Designing a minibinder against the chemotaxis protein CheW

The target is CheW from Eubacteriales, an adaptor that couples bacterial chemoreceptors to the kinase CheA.

Target sequence: MAAEVSKQYIIIYLNNIPHAIEIKYIESIIVMQNITRIPKAQSYFKGVINLRGDVVPVMSLRLRLKMDECDYTNSTRIIILKLEEHGAPVGVIVDAVKEVISLDDSDIEKLSYDETEEKASNSLGIGKYKDELISILNVPSIIGGEKKND

Starting binder, 63 residues: NEPPVTREEAYQALREFYEAHNRYMAQLENGEDPDGLGPITEEQFDRISDRAMDLFFRLFNQQ

Predicted structure:
Amino acid sequence: MAAEVSKQYIIIYLNNIPHAIEIKYIESIIVMQNITRIPKAQSYFKGVINLRGDVVPVMSLRLRLKMDECDYTNSTRIIILKLEEHGAPVGVIVDAVKEVISLDDSDIEKLSYDETEEKASNSLGIGKYKDELISILNVPSIIGGEKKND
Amino acid sequence: NEPPVTREEAYQALREFYEAHNRYMAQLENGEDPDGLGPITEEQFDRISDRAMDLFFRLFNQQ
């Protein structure tokens, strides 16, 4: 039956540009709440929230990907991400969440990277959906403490 | 030079920062000490904040 799996992704927007996050990394999606700033933190590290008694770090995905920040709106969301291997949640701020889609391997063109470059890249590849090109986000690289930038 | 930061160390530092932040803000706003732990100085709060920032920056950029 449908044992052959396409992976599921949530489409999010940053500056009206669609990006995809694989659902396996998503613990929850919440509305914006007050974020407690840490003085002198990197601009993308917005601070922490208290999520049901857990202190969760929150970053701006726009700034993490070197885009300009924008004012928050009623569409702004915090996506709580969790790497299976690490277990600790990290929140990322996105401009909006649109829909869940399914992509299989034929819908995705991987970028021509070796293994080391792939681990450091913020994108795993480009998905094609409804004639749009959608960057597939490399969640482990974004929230997993990959190599530091020079 | 520095040893790798564990996620446990970084998240503990965030929890300490959050608790210190709440105490420090309560002091500034109301002069209160809700936990009875005594006042937290600006210098102490800055050290706790700097440690949390440092550990989390290292975690995100070292591994």
């Amino acid at each position: 039956m449908a044992a052959e799996v396409s992976k599921q992704y949530i489409i999010i927007y940053l500056n009206n540009i669609p990006h995809a996050i694989e659902i396996k990394y998503i613990e929850s999606i919440i509305v914006m709440q007050n974020i407690t700033r840490i003085p002198k933190a990197q601009s993308y590290f917005k601070g922490v929230i208290n999520l049901r008694g857990d202190v969760v770090p929150v970053m701006s995905l726009r700034l993490r990907l070197k885009m300009d920040e924008c004012d928050y709106t009623n569409s702004t969301r915090i996506i709580i991400l969790k790497l299976e291997e690490h277990g600790a949640p990290v929140g990322v701020i996105v401009d909006a969440v649109k829909e869940v889609i399914s992509l299989d391997d034929s819908d995705i063109e991987k970028l021509s990277y070796d293994e080391t470059e792939e681990k450091a890249s913020n994108s795993l590849g480009i998905g094609k959906y409804k004639d749009e090109l959608i960057s597939i986000l490399n969640v482990p690289s974004i929230i997993g403490g990959e190599k530091k930038n020079d | 030079n520095e040893p790798p930061v564990t996620r446990e160390e970084a998240y503990q530092a965030l929890r300490e920062f959050y608790e210190a932040h709440n105490r420090y803000m309560a002091q500034l706003e109301n002069g209160e000490d809700p936990d009875g732990l005594g006042p937290i100085t600006e210098e102490q709060f800055d050290r706790i904040s700097d440690r949390a920032m440092d550990l989390f920056f290292r975690l995100f950029n070292q591994q």

The site spans the target's loop from T36 to F45, strand residues including V48, V55, P57 and M59, a loop around A88, and the stretch near I143. The binder's first helix meets it with Y11, L14, R15, F17, Y18 and H21, and its second with S49, D50, M53, F56, F57, F60 and N61. All structures and outcomes here are model predictions, untested by experiment. Each variant is built from and compared with the incumbent, the best design so far.

Is combining S to E at position 49, L to E at 59 and F to H at 60 deleterious to binding?

Result: Yes, severely so in the prediction, which yields no reliable complex. Binder S49 lies against target P39, and binder F60 against target M59 and I143, while binder L59 has no lasting contact. Polar replacements may suit these greasy surfaces poorly, but their effects cannot be separated.

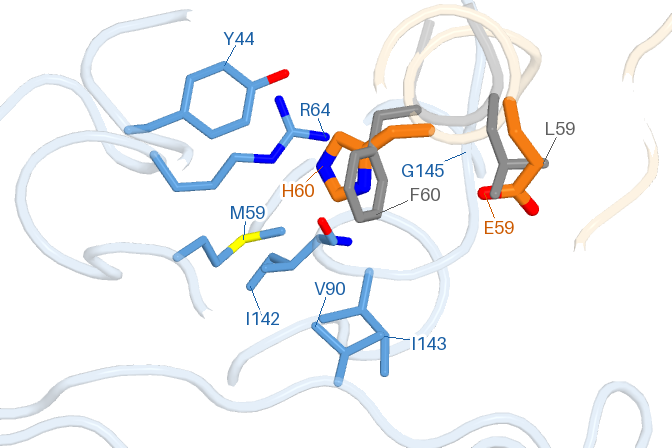
F to H at 60 and L to E at 59, overlaid on the incumbent's pose near target M59 and I143, with old side chains gray, new ones orange and target residues blue. Each close-up shows one of several predicted models, with close polar atoms joined by dashes; the text counts only contacts that most of the models share.

Does a variant with R to Q at position 7, R to E at 15 and Y to M at 18 lose or gain affinity?

Result: It loses heavily in predicted affinity and has no dependable pose. In the incumbent, R7 grazes target A88, R15 rests on V55, and Y18 covers T36, N50 and V55. Losing the ring or reversing a charge beside V55 could be responsible.

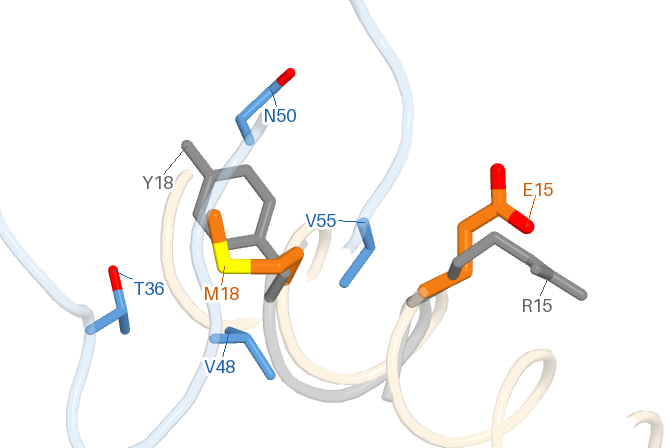
Y to M at 18 and R to E at 15, with target T36, N50 and V55.

Is binding enhanced by S to G at position 49, A to M at 52 and F to L at 57?

Result: No, predicted binding is greatly diminished, and the docking is uncertain. The substitutions alter the residues facing target P39 and Q42 and enlarge binder A52, which has no stable target contact. Glycine may also loosen the helix.

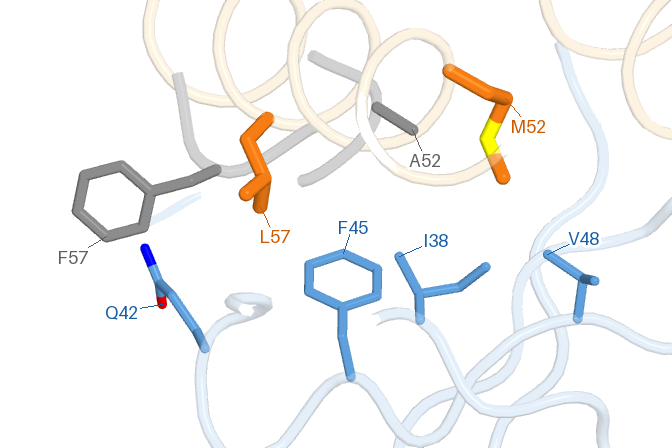
F to L at 57 and A to M at 52, with target I38, Q42 and F45.

Is F to M at position 57, on its own, deleterious?

Result: No, it is predicted to be advantageous, and this variant becomes the incumbent. The phenylalanine packs against target Q42, whereas methionine only brushes Q42 and Y44. The contacts do not account for the gain.

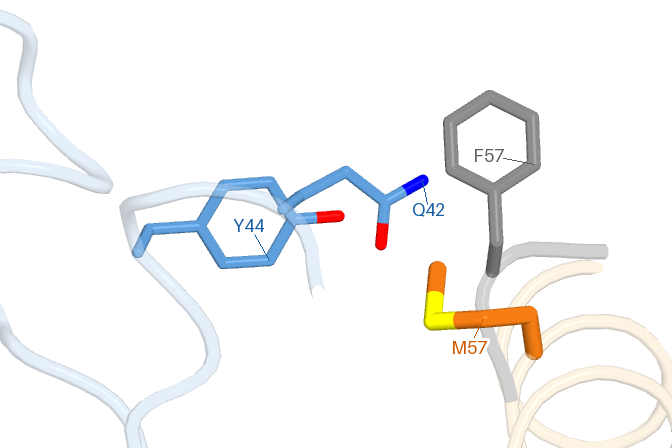
F to M at 57, with target Q42 and Y44.

Is affinity lost or gained with Y to R at position 11, Y to F at 18 and N to Q at 61?

Result: Much is lost, by prediction, and no convincing pose remains. Binder Y11 lies over target P57, A88 and P89 and hydrogen-bonds to the P89 backbone. Putting a charge on that nonpolar patch seems a likelier cause than removing the Y18 hydroxyl or lengthening N61, which only skims target G144 to E146.

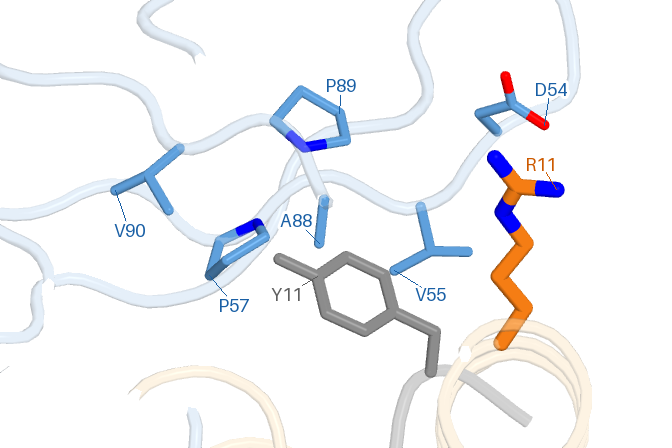
Y to R at 11, with target P57, A88 and P89.

Do H to N at position 21, M to L at 53 and N to D at 61 enhance binding?

Result: Yes, modelled binding is greatly enhanced, and all three pass into the new incumbent. N21 keeps the contact with target T36. L53 retains target A41 and F45 while trading I38 for K40, and D61 has no persistent contact. Binder F56 also gains target M59. Leucine may seat the helix better, though no substitution can claim the credit alone.

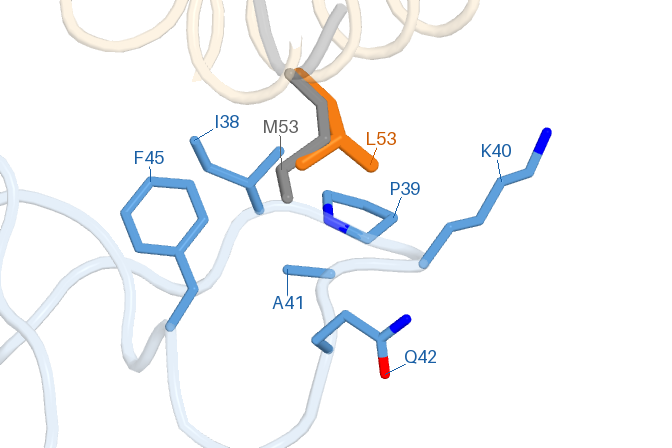
M to L at 53, with target I38, K40, A41 and F45.

Is the combination of R to H at position 15, L to Y at 53 and F to Y at 56 deleterious?

Result: Yes, it is predicted to be deleterious. H15 still meets target V55, and Y53 exchanges K40 for I38 and adds hydrogen bonds to Q42. However, Y56 loses target M59, binder Y18 leaves T36, and binder M57 leaves target F45. The new bonds apparently fail to repay the disturbed packing.

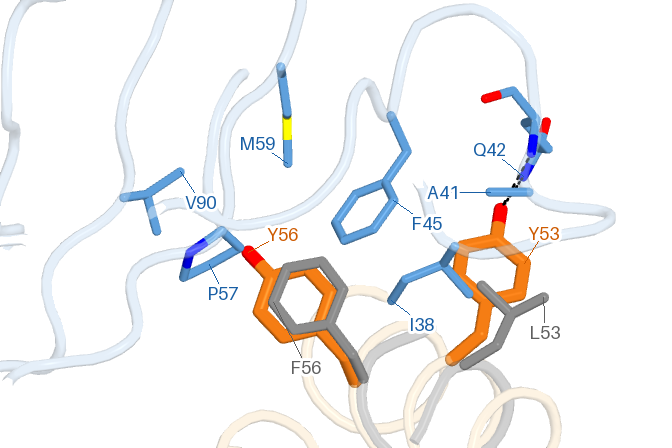
L to Y at 53 and F to Y at 56, with target Q42, F45, P57 and M59.

Does affinity fall or rise with Y to L at position 11, L to I at 14 and R to F at 15?

Result: Predicted affinity falls steeply, with no trustworthy placement of the binder. These positions normally cover target V48, V55, P57, A88 and P89. All the replacements are hydrophobic, which suggests that shape, or the Y11 hydrogen bond, matters beyond greasiness.

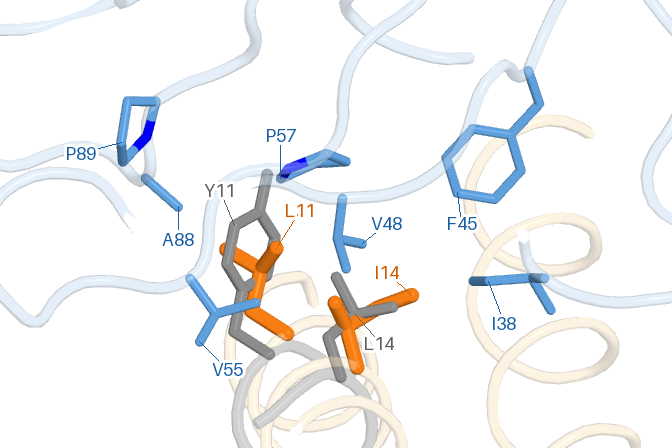
Y to L at 11 and L to I at 14, with target V48, P57 and P89.

Is binding enhanced by R to K at position 7, L to V at 14 and N to H at 21?

Result: No, it is predicted to be sharply diminished. K7 gives up target A88 and scarcely reaches E84. The shorter V14 holds target V48 but loses P57, while H21 keeps T36. Reduced nonpolar packing is a plausible explanation.

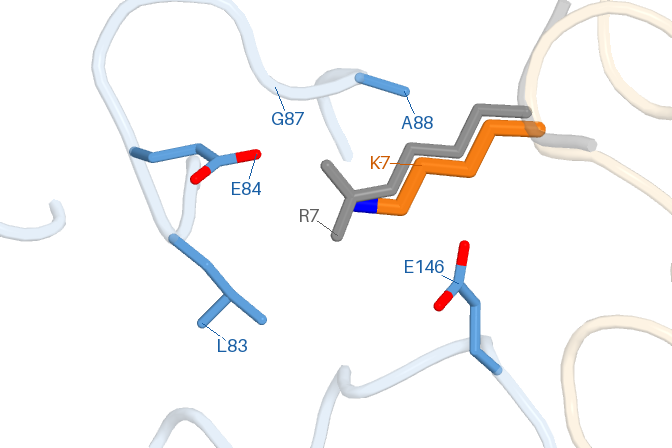
R to K at 7, with target E84 and A88.

Is L to F at position 53 deleterious?

Result: Yes, strongly so in the model. The ring keeps target A41 and F45 and swaps K40 for I38. Binder F45, M57 and F60 pick up target P39, Y44 and V90 respectively, but binder F56 loses M59. The bulkier residue may shift the helix into a poorer fit despite the added contacts.

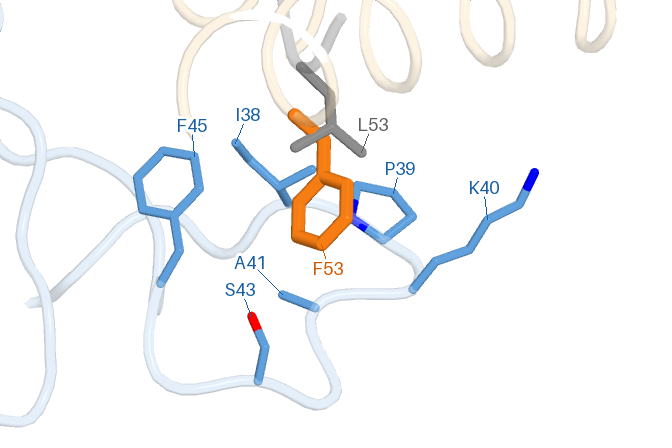
L to F at 53, with target I38, K40, A41 and F45.

Does Y to H at position 11 lose or gain affinity?

Result: It loses a great deal of predicted affinity. Histidine retains only target A88, giving up P57, P89 and the backbone hydrogen bond, and binder F56 again loses M59. The smaller, more polar ring seems unable to span this patch.

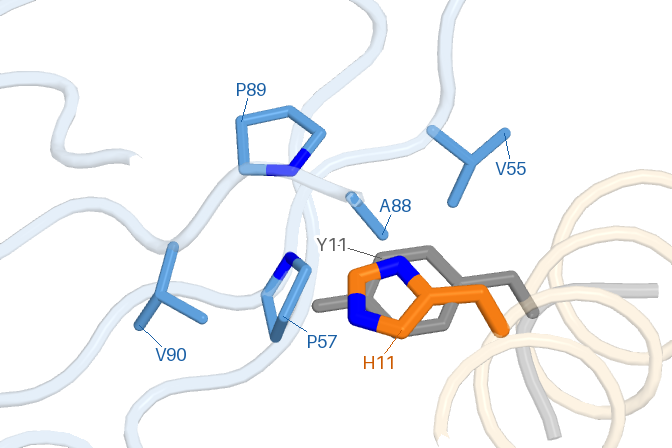
Y to H at 11, with target P57, A88 and P89.

Do L to V at position 14, S to Q at 49 and F to L at 60 enhance binding?

Result: No, computed binding is far weaker, and the pose is unresolved. The incumbent has L14 on target V48 and P57, S49 on P39, and F60 on Y44, M59, R64 and I143. Valine at 14 recurs from an earlier setback, making it suspect without isolating it.

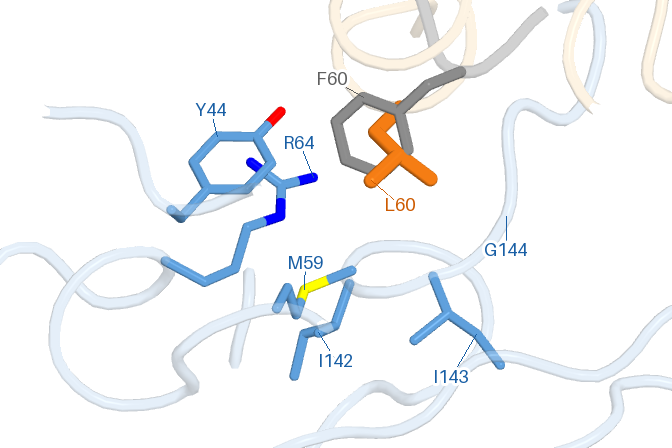
F to L at 60, with target Y44, M59, R64 and I143.

Are Y to F at position 11, Y to H at 18 and F to L at 60 deleterious together?

Result: Yes, the predicted penalty is large. F11 preserves the packing but has no hydroxyl to bond to the target P89 backbone. H18 keeps only V55, and L60 only I143. Binder R7 gains a hydrogen bond to the A88 backbone, while F56 loses M59. Any of these losses could contribute.

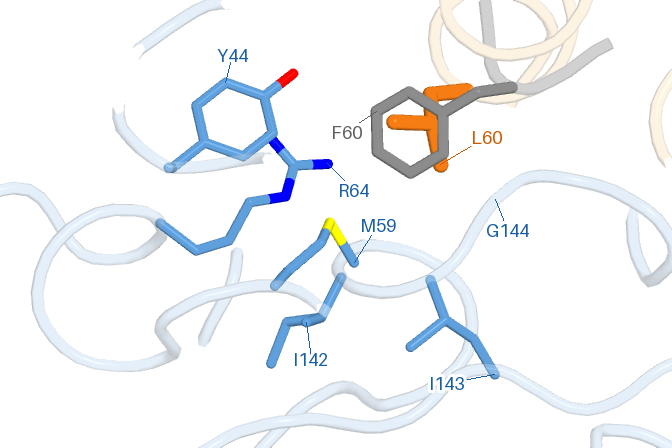
F to L at 60, with target Y44, M59, I143 and G144.

Is affinity lost or gained with F to D at position 17?

Result: The modelled loss is large, leaving no credible complex. Binder F17 nestles against target T36, R37, I38, P39 and V48. Aspartate probably leaves this space unfilled and brings a charge against nonpolar side chains.

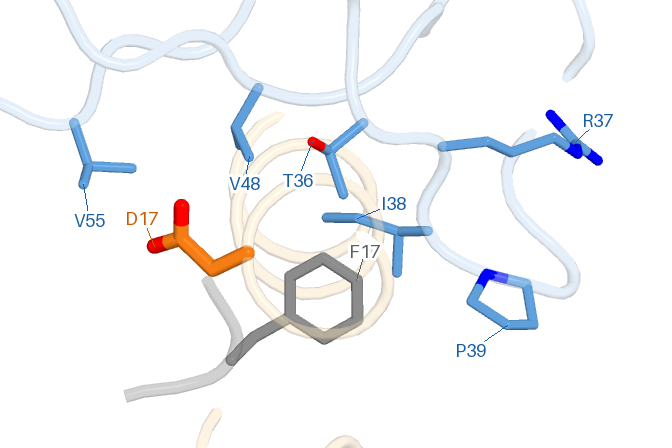
F to D at 17, overlaid on the incumbent's pose near target T36, I38, P39 and V48.

Is binding enhanced by F to A at position 17, S to A at 49 and F to M at 60?

Result: No, it is expected to be much diminished, and the binder finds no definite pose. Alanine removes the ring facing target T36 to P39 without adding charge. That fits a need for bulk at 17, although the substitutions facing P39 and I143 may share the blame.

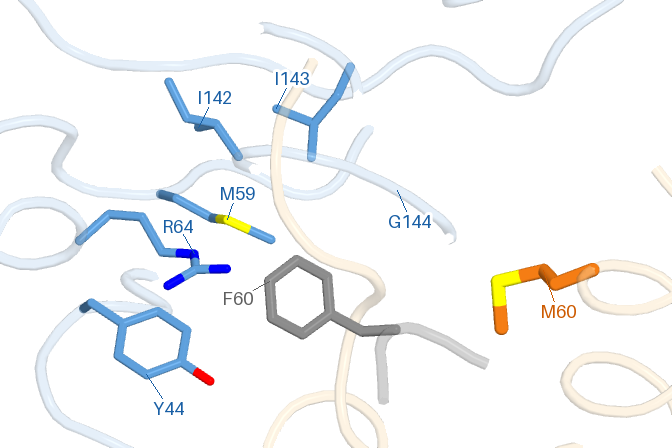
F to M at 60, overlaid on the incumbent's pose near target Y44, M59 and I143.

Is combining Y to F at position 18, F to L at 60 and Q to L at 63 deleterious?

Result: No, it is predicted to be about neutral, so the incumbent stays. F18 keeps all the tyrosine's contacts, suggesting the hydroxyl is dispensable. L60 exchanges the ring's packing for a backbone-to-backbone hydrogen bond with target G145. L63 packs on target L83, whereas glutamine only grazes E146. Binder L14 loses V48 and F56 loses M59, so gains and losses may cancel.

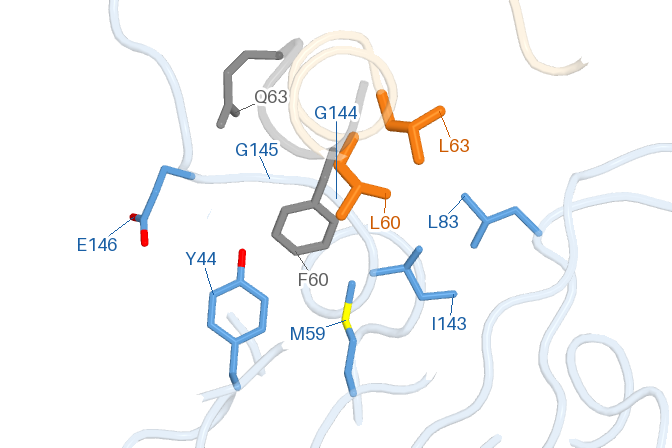
F to L at 60 and Q to L at 63, with target M59, L83, I143 and G145.

Does a variant with M to Y at position 57, F to L at 60 and Q to I at 63 lose or gain affinity?

Result: It gains predicted affinity and becomes the incumbent. Y57 keeps target F45, packs against Q42 and hydrogen-bonds to its backbone. L60 drops Y44 and R64 but holds M59 and I143 and forms the G145 backbone bond. I63, in the binder's tail, settles on target L83, P140 and G144. The new polar anchors and nonpolar cover may both help.

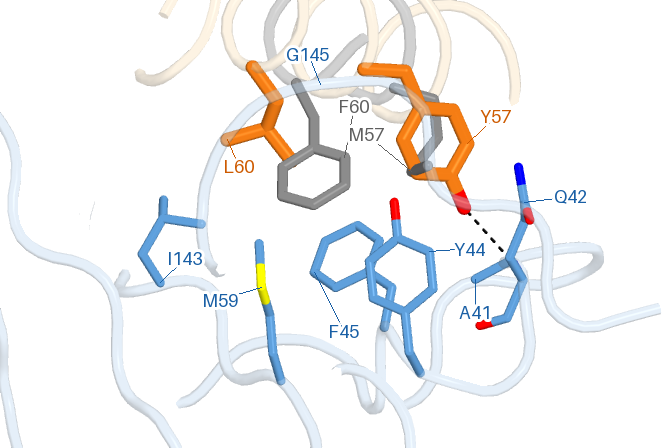
F to L at 60 and M to Y at 57, with target Q42, F45, I143 and G145.

Is binding enhanced by L to V at position 60?

Result: No, predicted binding is essentially unaltered, and leucine stays. Valine trades target M59 and I143 for G144 but keeps the backbone bond to G145, which needs no particular side chain and may explain the tolerance.

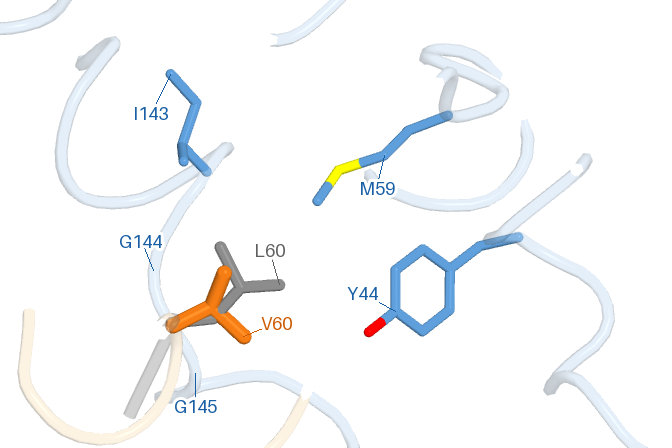
L to V at 60, with target M59, I143, G144 and G145.

Is L to F at position 53 deleterious in the present incumbent?

Result: Yes, the predicted cost is again large, this time without a reliable pose. Leucine fits among target I38, K40, A41 and F45, where a rigid ring is probably too bulky. Tyrosine's milder setback, alongside other substitutions, may reflect partial compensation from its hydrogen bonds.

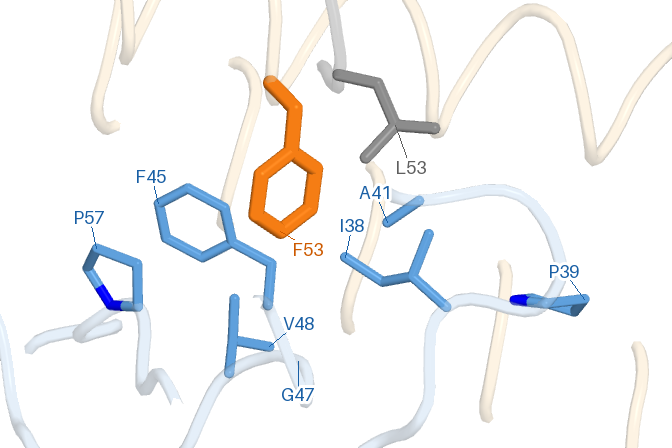
L to F at 53, with target I38, A41 and F45.

The best design overall carries N21, L53, Y57, L60, D61 and I63. It is predicted to bind far better than the start, with a confidently modelled interface.

Final sequence: NEPPVTREEAYQALREFYEANNRYMAQLENGEDPDGLGPITEEQFDRISDRALDLFYRLLDQI

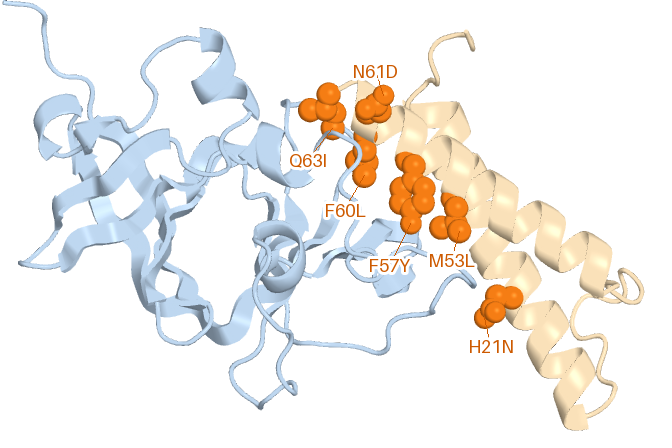
The final complex, with the target pale blue, the binder pale orange and side chains that differ from the start as orange spheres.

On the binder's first helix, the predictions favor tyrosine at 11 to cover target P57, A88 and P89 and bond to the backbone, and phenylalanine at 17 against T36 to P39 and V48. These have the clearest support from single substitutions. Combined variants point to leucine at 14 and tyrosine or phenylalanine at 18. Binder R15 rests on target V55 and N21 on T36, while R7 and D50 form salt bridges with target E84 and K40, though none is tested alone.

On the second helix, the predictions favor leucine at 53, F56 reaching target F45, P57 and M59, and tyrosine at 57 bonding to the Q42 backbone. Position 60 accepts leucine or valine beside target G145, and a hydrophobic residue at 63 can cover L83. They disfavor aromatic rings at 53, smaller or charged residues at 11 and 17 and, less certainly, branching near the backbone at 14 or replacing S49.